Scientist: The target is the MsrB domain of Helicobacter pylori peptide methionine sulfoxide reductase MsrA/MsrB: DEVLKKKLTKLQYEVTQNKHTEKPFENEYYNKEEEGIYVDITTGEPLFSSADKYDSGCGWPSFSKPINKDVVKYEDDESLNRKRIEVLSRIGKAHLGHVFNDGPKELGGLRYCINSAALRFIPL

The starting binder is a nanobody: QLQLVESGGGLVQAGGSLRLSCTASGSINHAGWFRQGPGKEREFVAYILGSNGDIYYADSVKGRFTISRDNAKNTLYLQMNSLKSEDTAVYYCAATPLNYIRNMVWGKGTRVTVSS

Modelled complex:
């Protein structure tokens, strides 16, 4: 989208629109602990809360669940010769990252592994 | 509790090679190598995701270092070729346990010194 190319940095555009994955441990939010909300960089839709963020050791920001079940959509992803479940934002349809079943059991067992460049942090 | 023990560090001449090993006391999920050079913050070097086997390298080591693992031995390796003086650092193994654990576990580190 022409509007998105003007609004987003190249990295943000490539991640959200072309499904690029940031480098682990070299992205803005992987170790961020400040309280707040993570919104879709493309639309401002709230997607994740810091209360659901945890240190998974995967190298990207990890959440146990979205802020609301309805804010994300899922698709099968067999790119890179791997089977993964892609997570997209509901409104913006932005590529966010992937969800895995190796999350903490007490938090529901899921790990939402999300690109920092798909998010904007809004402090409380 | 998962424990990690690094080995293979030492003094090596620039242009040389060294192979680091990290033996885990149990099964591991995500794992990799980090390093901290003199006066610098700890930085990512190489990482393998347990979820799908994807491998990542820091730009500064890409093409020169190779990470691998042997799951039967719970062992992670870092082959370091074409070493440069800027590779001088304490190298840390880090991993998450298999089957749900929130936090990474770190080894004590092994020192690599590259002489010019």

Where do they meet?

Colleague: The structures and binding outcomes here are predictions, with no measurements behind them. Numbering runs sequentially along each chain, without an antibody scheme. Binder Phe34, Phe44, Tyr47 and Tyr56 cover a patch formed by target Pro24, Phe25, Gly57, Cys58 and Trp60. Binder Asp54 forms salt bridges with target Arg82 and Arg84, as does binder Asp59 with target Lys23.

Scientist: Would a nanobody with Ser51→Ala, Asn52→Ser and Tyr100→Asn be a stronger or a weaker candidate?

Colleague: Slightly stronger, by prediction, so it becomes the parent sequence. Ser51 touches target Phe100 and hydrogen-bonds to Arg111, whereas Ala51 bonds through its backbone to target Arg82, as position 52 does before and after. Tyr100 rests on target Gly103 and Pro104, a loop that Asn100 only grazes. These contacts don't clearly explain the gain.

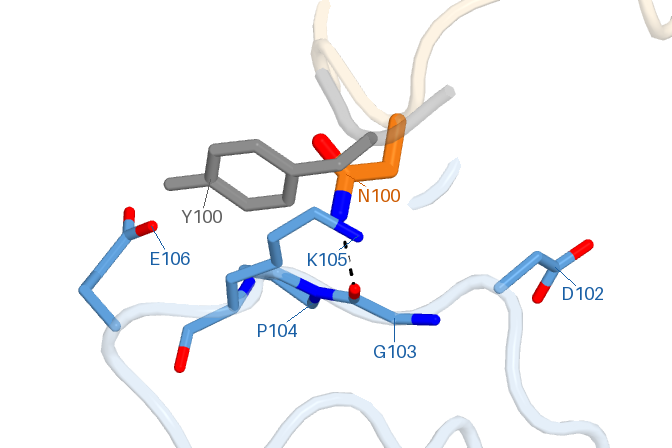
Tyr100→Asn beside target Asp102 to Glu106, with the old side chain gray, the new one orange and target residues blue. These views use one predicted model apiece and draw its polar contacts as dashes; a bond that most other predictions lack is treated as absent in the text.

Scientist: Are Tyr56→Trp, Thr96→Ser and Asn100→Ile predicted to improve on that parent?

Colleague: No, they are a step backward. Trp56 keeps tyrosine's contacts with target Pro24 and Trp60 and adds Thr21. But Ser96 gives up threonine's contact with target Gly57, Ile100 finds no steady partner, and binder Arg102 loses a salt bridge to target Glu106. Those losses may outweigh the larger ring's reach.

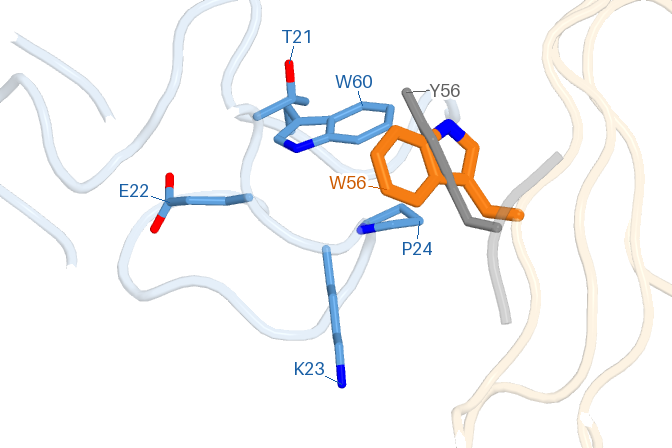
Tyr56→Trp beside target Thr21, Pro24 and Trp60.

Scientist: Tell me if His30→Phe with Tyr47→Ile compromises binding.

Colleague: Yes, predicted binding suffers badly. In the parent, His30 touches target Cys58, while Tyr47 lies against target Phe25 and Cys58 and hydrogen-bonds to the Gly57 backbone. Neither new side chain can hydrogen-bond, but this design can't be placed reliably, so its contacts are unknown.

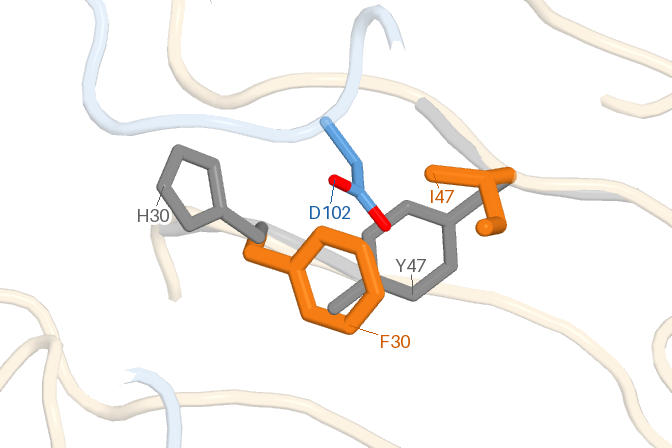
Tyr47→Ile and His30→Phe, with the old binder overlaid on the new pose and target Asp102 drawn.

Scientist: Would Tyr47→Phe, Asn100→Arg and Arg102→Met make a stronger or a weaker candidate?

Colleague: Far weaker, the prediction suggests, with no trustworthy placement. Phe47 lacks the hydroxyl that presumably bonds to target Gly57, and Met102 can't reproduce arginine's salt bridge to target Glu106. Arg100 also adds bulk where asparagine makes little contact. Any of these could contribute.

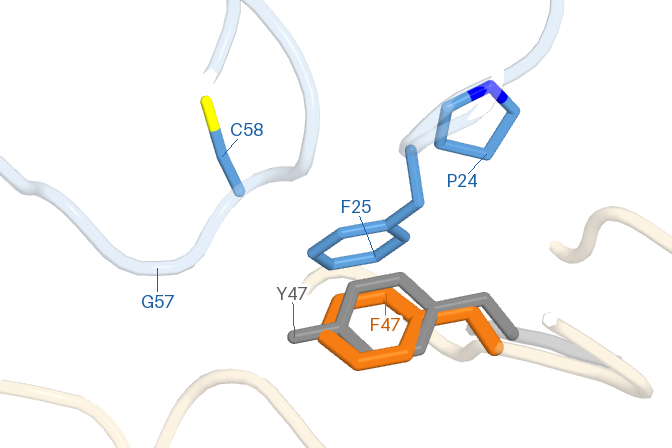
Tyr47→Phe beside target Phe25, Gly57 and Cys58.

Scientist: Is a design with Ala51→Ser, Ser52→Gly, Asp54→Glu and Arg102→Leu expected to be an improvement?

Colleague: No, a large step backward, and how it sits is uncertain. The parent's residues 51 and 52 bond through their backbone to target Arg82, and glycine might loosen that turn. Glu54 lengthens a side chain that only brushes target Arg84 in this parent, and Leu102 has no charge to pair with target Glu106.

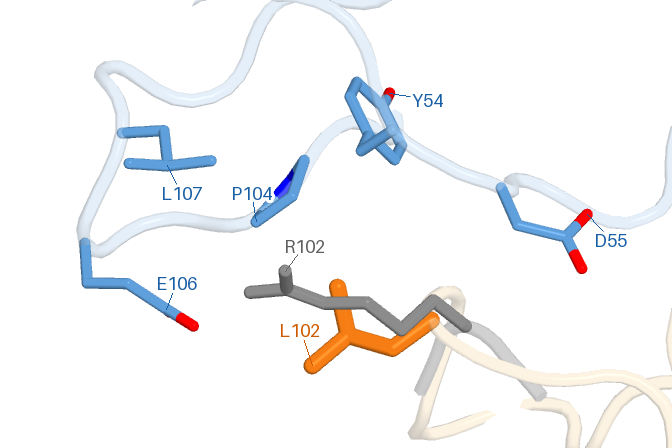
Arg102→Leu beside target Tyr54, Pro104 and Glu106.

Scientist: Tell me if His30→Asn, Leu49→Asp, Asn99→Gly and Ile101→Ala compromise binding.

Colleague: They don't; they greatly strengthen predicted binding, and all four enter the parent sequence. Position 30 trades contact with target Cys58 for a hydrogen bond to the Ser56 backbone. Position 49 exchanges contact with target Trp60 for a salt bridge to Arg111, despite the like charge of target Asp102 nearby, and binder Tyr47 now reaches that tryptophan.

Neither Asn99 nor Ile101 has a steady partner, but Gly99 skims the target and Ala101 settles against target Asp102 with a backbone-to-backbone hydrogen bond. Smaller residues may let this loop approach more closely, though no mutation can be credited alone.

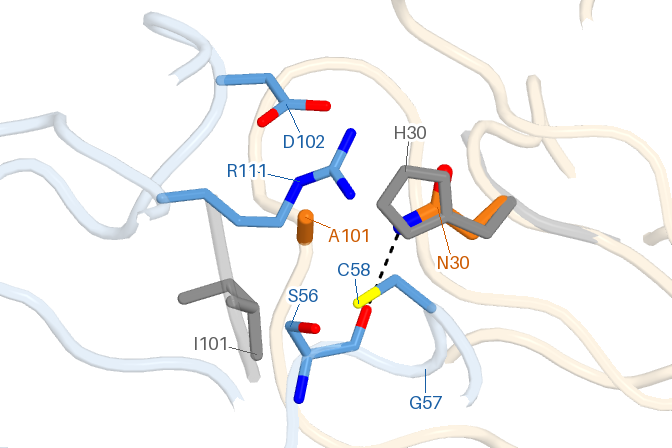
Ile101→Ala and His30→Asn near target Ser56, Cys58 and Asp102, with the old binder overlaid on the new pose.

Scientist: Stronger or weaker with Asp54→Leu, Arg102→Tyr and Met104→Ile?

Colleague: Weaker, as modelled. Leu54 touches target Leu80, Arg82 and Arg84 but forfeits aspartate's salt bridges to those arginines. Tyr102 replaces the salt bridge to target Glu106 with a hydrogen bond. Ile104 still meets target Gly57 but loses a backbone bond to Asp55, and binder Ala101 lets go of target Asp102. The added packing apparently doesn't repay the lost polar pairings.

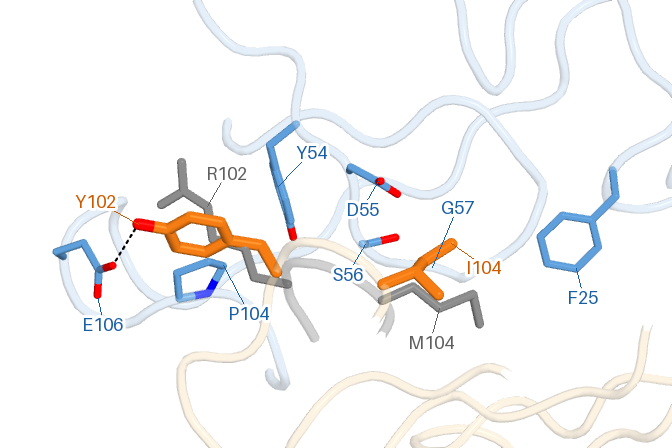
Arg102→Tyr and Met104→Ile beside target Tyr54, Asp55, Gly57 and Glu106.

Scientist: Is Asn29→Gly with Arg102→Val predicted to improve on the parent?

Colleague: Yes, slightly, and both carry forward. Gly29 drops asparagine's hydrogen bond to target Asp102. Val102 loses the salt bridge to target Glu106 but keeps Pro104 and adds Tyr54, while binder Asn30 gains target Cys58. A compact nonpolar side chain may suit those two rings, though the glycine could also be responsible.

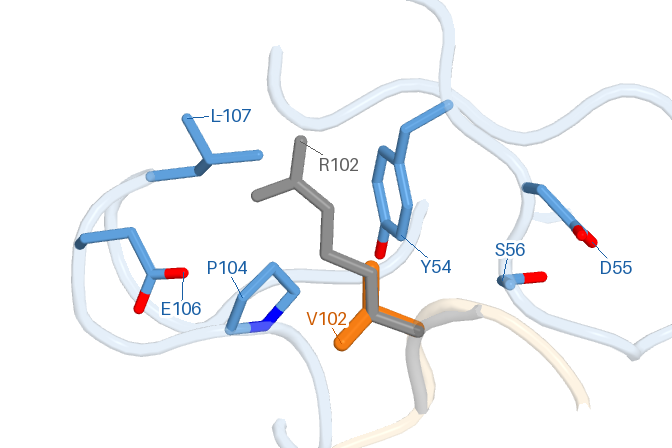
Arg102→Val beside target Tyr54, Pro104 and Glu106.

Scientist: Do Ala51→Ser, Asn100→Arg, Ala101→Ile and Val102→Arg compromise binding?

Colleague: Yes, severely, in the prediction. Ser51 still touches target Phe100, Arg100 bonds to the target backbone at Asn101 and Gly103, and Arg102 adds target Leu107. However, Ile101 loses alanine's backbone pairing with target Asp102, and binder Asn103 loses its own with target Asp55. Close backbone fit may matter more than long side chains' extra contacts.

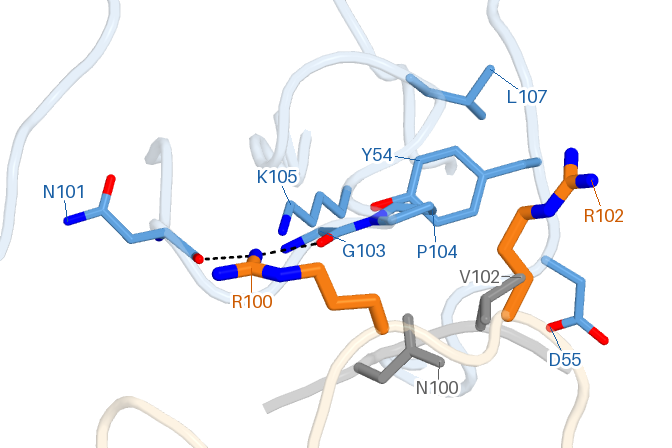
Val102→Arg and Asn100→Arg beside target Tyr54, Asn101, Gly103 and Leu107.

Scientist: Would Leu98→Lys with Met104→Phe be stronger or weaker?

Colleague: Weaker, the prediction says. Neither residue at 98 has a steady partner. Phe104 keeps methionine's contact with target Gly57 and adds Phe25, but binder Asn30 loses target Cys58, and binder Asp49 sits close to the like-charged target Asp102. The ring may shift the fit, though the cause is unclear.

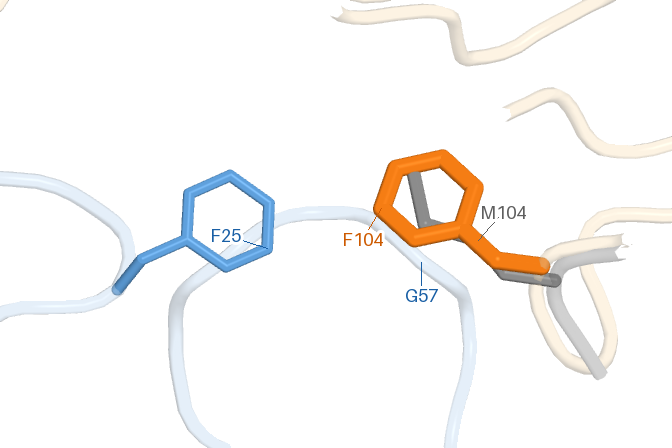
Met104→Phe beside target Phe25 and Gly57.

Scientist: Are Asn30→Leu, Ala51→Trp, Asn100→His and Ala101→Thr a predicted improvement?

Colleague: No, a major step backward, leaving no dependable structure to inspect. Leu30 can't make asparagine's side-chain bond to target Ser56. The parent's alanines sit against target Phe100 and Asp102, where larger residues might crowd, while His100 replaces a residue that is hardly engaged.

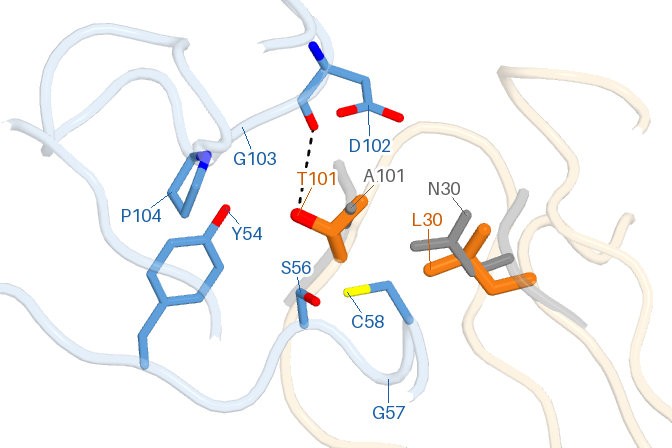
Ala101→Thr and Asn30→Leu beside target Ser56, Cys58 and Asp102.

Scientist: Tell me if Tyr47→Val with Asn103→Tyr compromises binding.

Colleague: Yes, modelled binding is much weaker. Tyr47 spans target Phe25, Cys58 and Trp60, whereas valine reaches only Pro24 and Phe25. Tyr103 loses asparagine's backbone pairing with target Asp55, and binder Asn30 slips off target Gly57 and Cys58. Poorer coverage of this patch is a plausible cause.

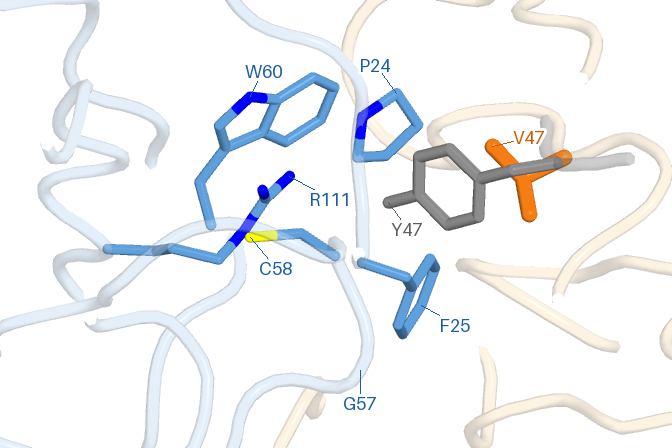
Tyr47→Val beside target Pro24, Phe25, Cys58 and Trp60.

Scientist: Would Asn100→Arg, Val102→Arg and Met104→Tyr give a stronger or a weaker candidate?

Colleague: Weaker, by prediction. Both arginines gain salt bridges to target Glu106, and Tyr104 adds contact with target Phe25 and a bond to the Gly57 backbone. Yet binder Asn30 loses target Gly57 and Cys58, and binder Asp49 nears target Asp102. Those costs may dominate, but the contacts alone don't settle it.

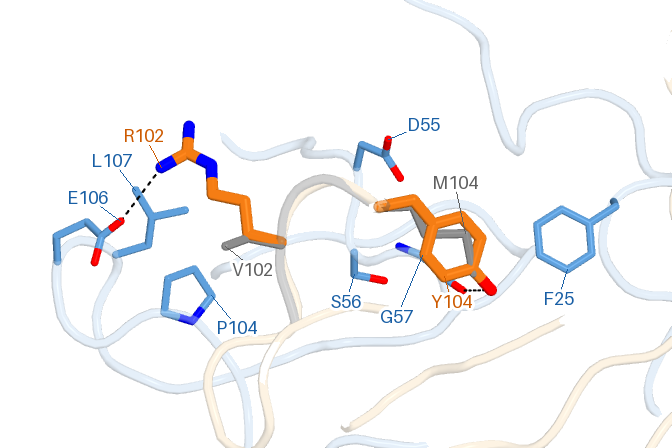
Val102→Arg and Met104→Tyr beside target Phe25, Gly57 and Glu106.

Scientist: Are Ala51→Pro, Gly99→Asn, Asn100→Arg and Met104→Ala expected to improve on the parent?

Colleague: No, they set it back. Pro51 adds contact with target Asp102, Asn99 stays peripheral, and Arg100 pairs with target Glu106 and the Asp102 backbone. But Ala104 scarcely reaches target Gly57, and binder Asn30 trades target Ser56 and Gly57 for Asp102. A looser hold around that glycine may be the cost.

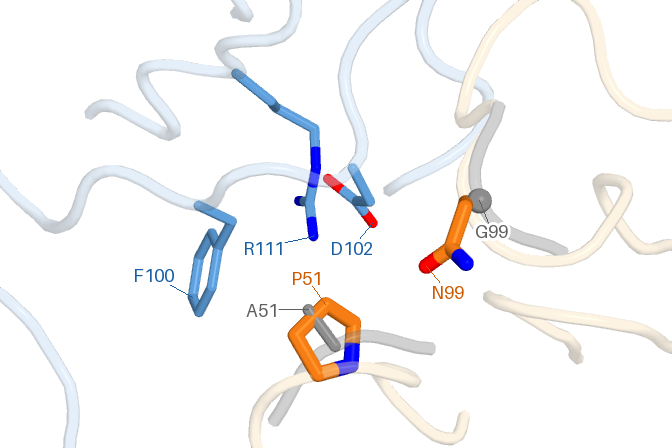
Ala51→Pro and Gly99→Asn beside target Phe100, Asp102 and Arg111.

Scientist: Which design is best overall?

Colleague: The one carrying Asn29→Gly, His30→Asn, Leu49→Asp, Ser51→Ala, Asn52→Ser, Asn99→Gly, Tyr100→Asn, Ile101→Ala and Arg102→Val. It is predicted to bind far better than the start, with a confidently modelled interface: QLQLVESGGGLVQAGGSLRLSCTASGSIGNAGWFRQGPGKEREFVAYIDGASGDIYYADSVKGRFTISRDNAKNTLYLQMNSLKSEDTAVYYCAATPLGNAVNMVWGKGTRVTVSS

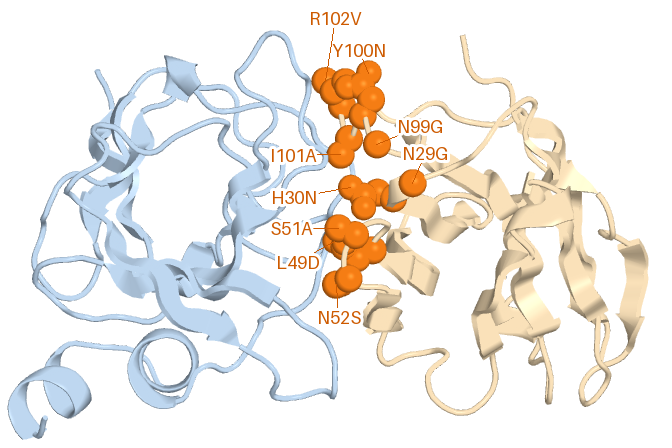
The final complex, with the target pale blue, the binder pale orange and side chains that differ from the start as orange spheres.

Scientist: What does this target want from a binder?

Colleague: The predictions favor aromatics at binder positions 34, 44, 47 and 56 over target Pro24, Phe25 and Trp60, and aspartates at 49, 54 and 59 facing the target's arginines and Lys23. They favor a small polar residue, Asn30, against target Ser56 to Cys58. They also favor compact residues at binder 51, 52, 99, 101 and 102, with the backbones of 101 and 103 pairing with target Asp102 and Asp55.

The mutations come in groups, so individual blame is uncertain. Still, the predictions argue against replacing binder Tyr47, Asp54 or Met104, putting arginine at 100, or enlarging Ala101, even in designs that gain contacts elsewhere.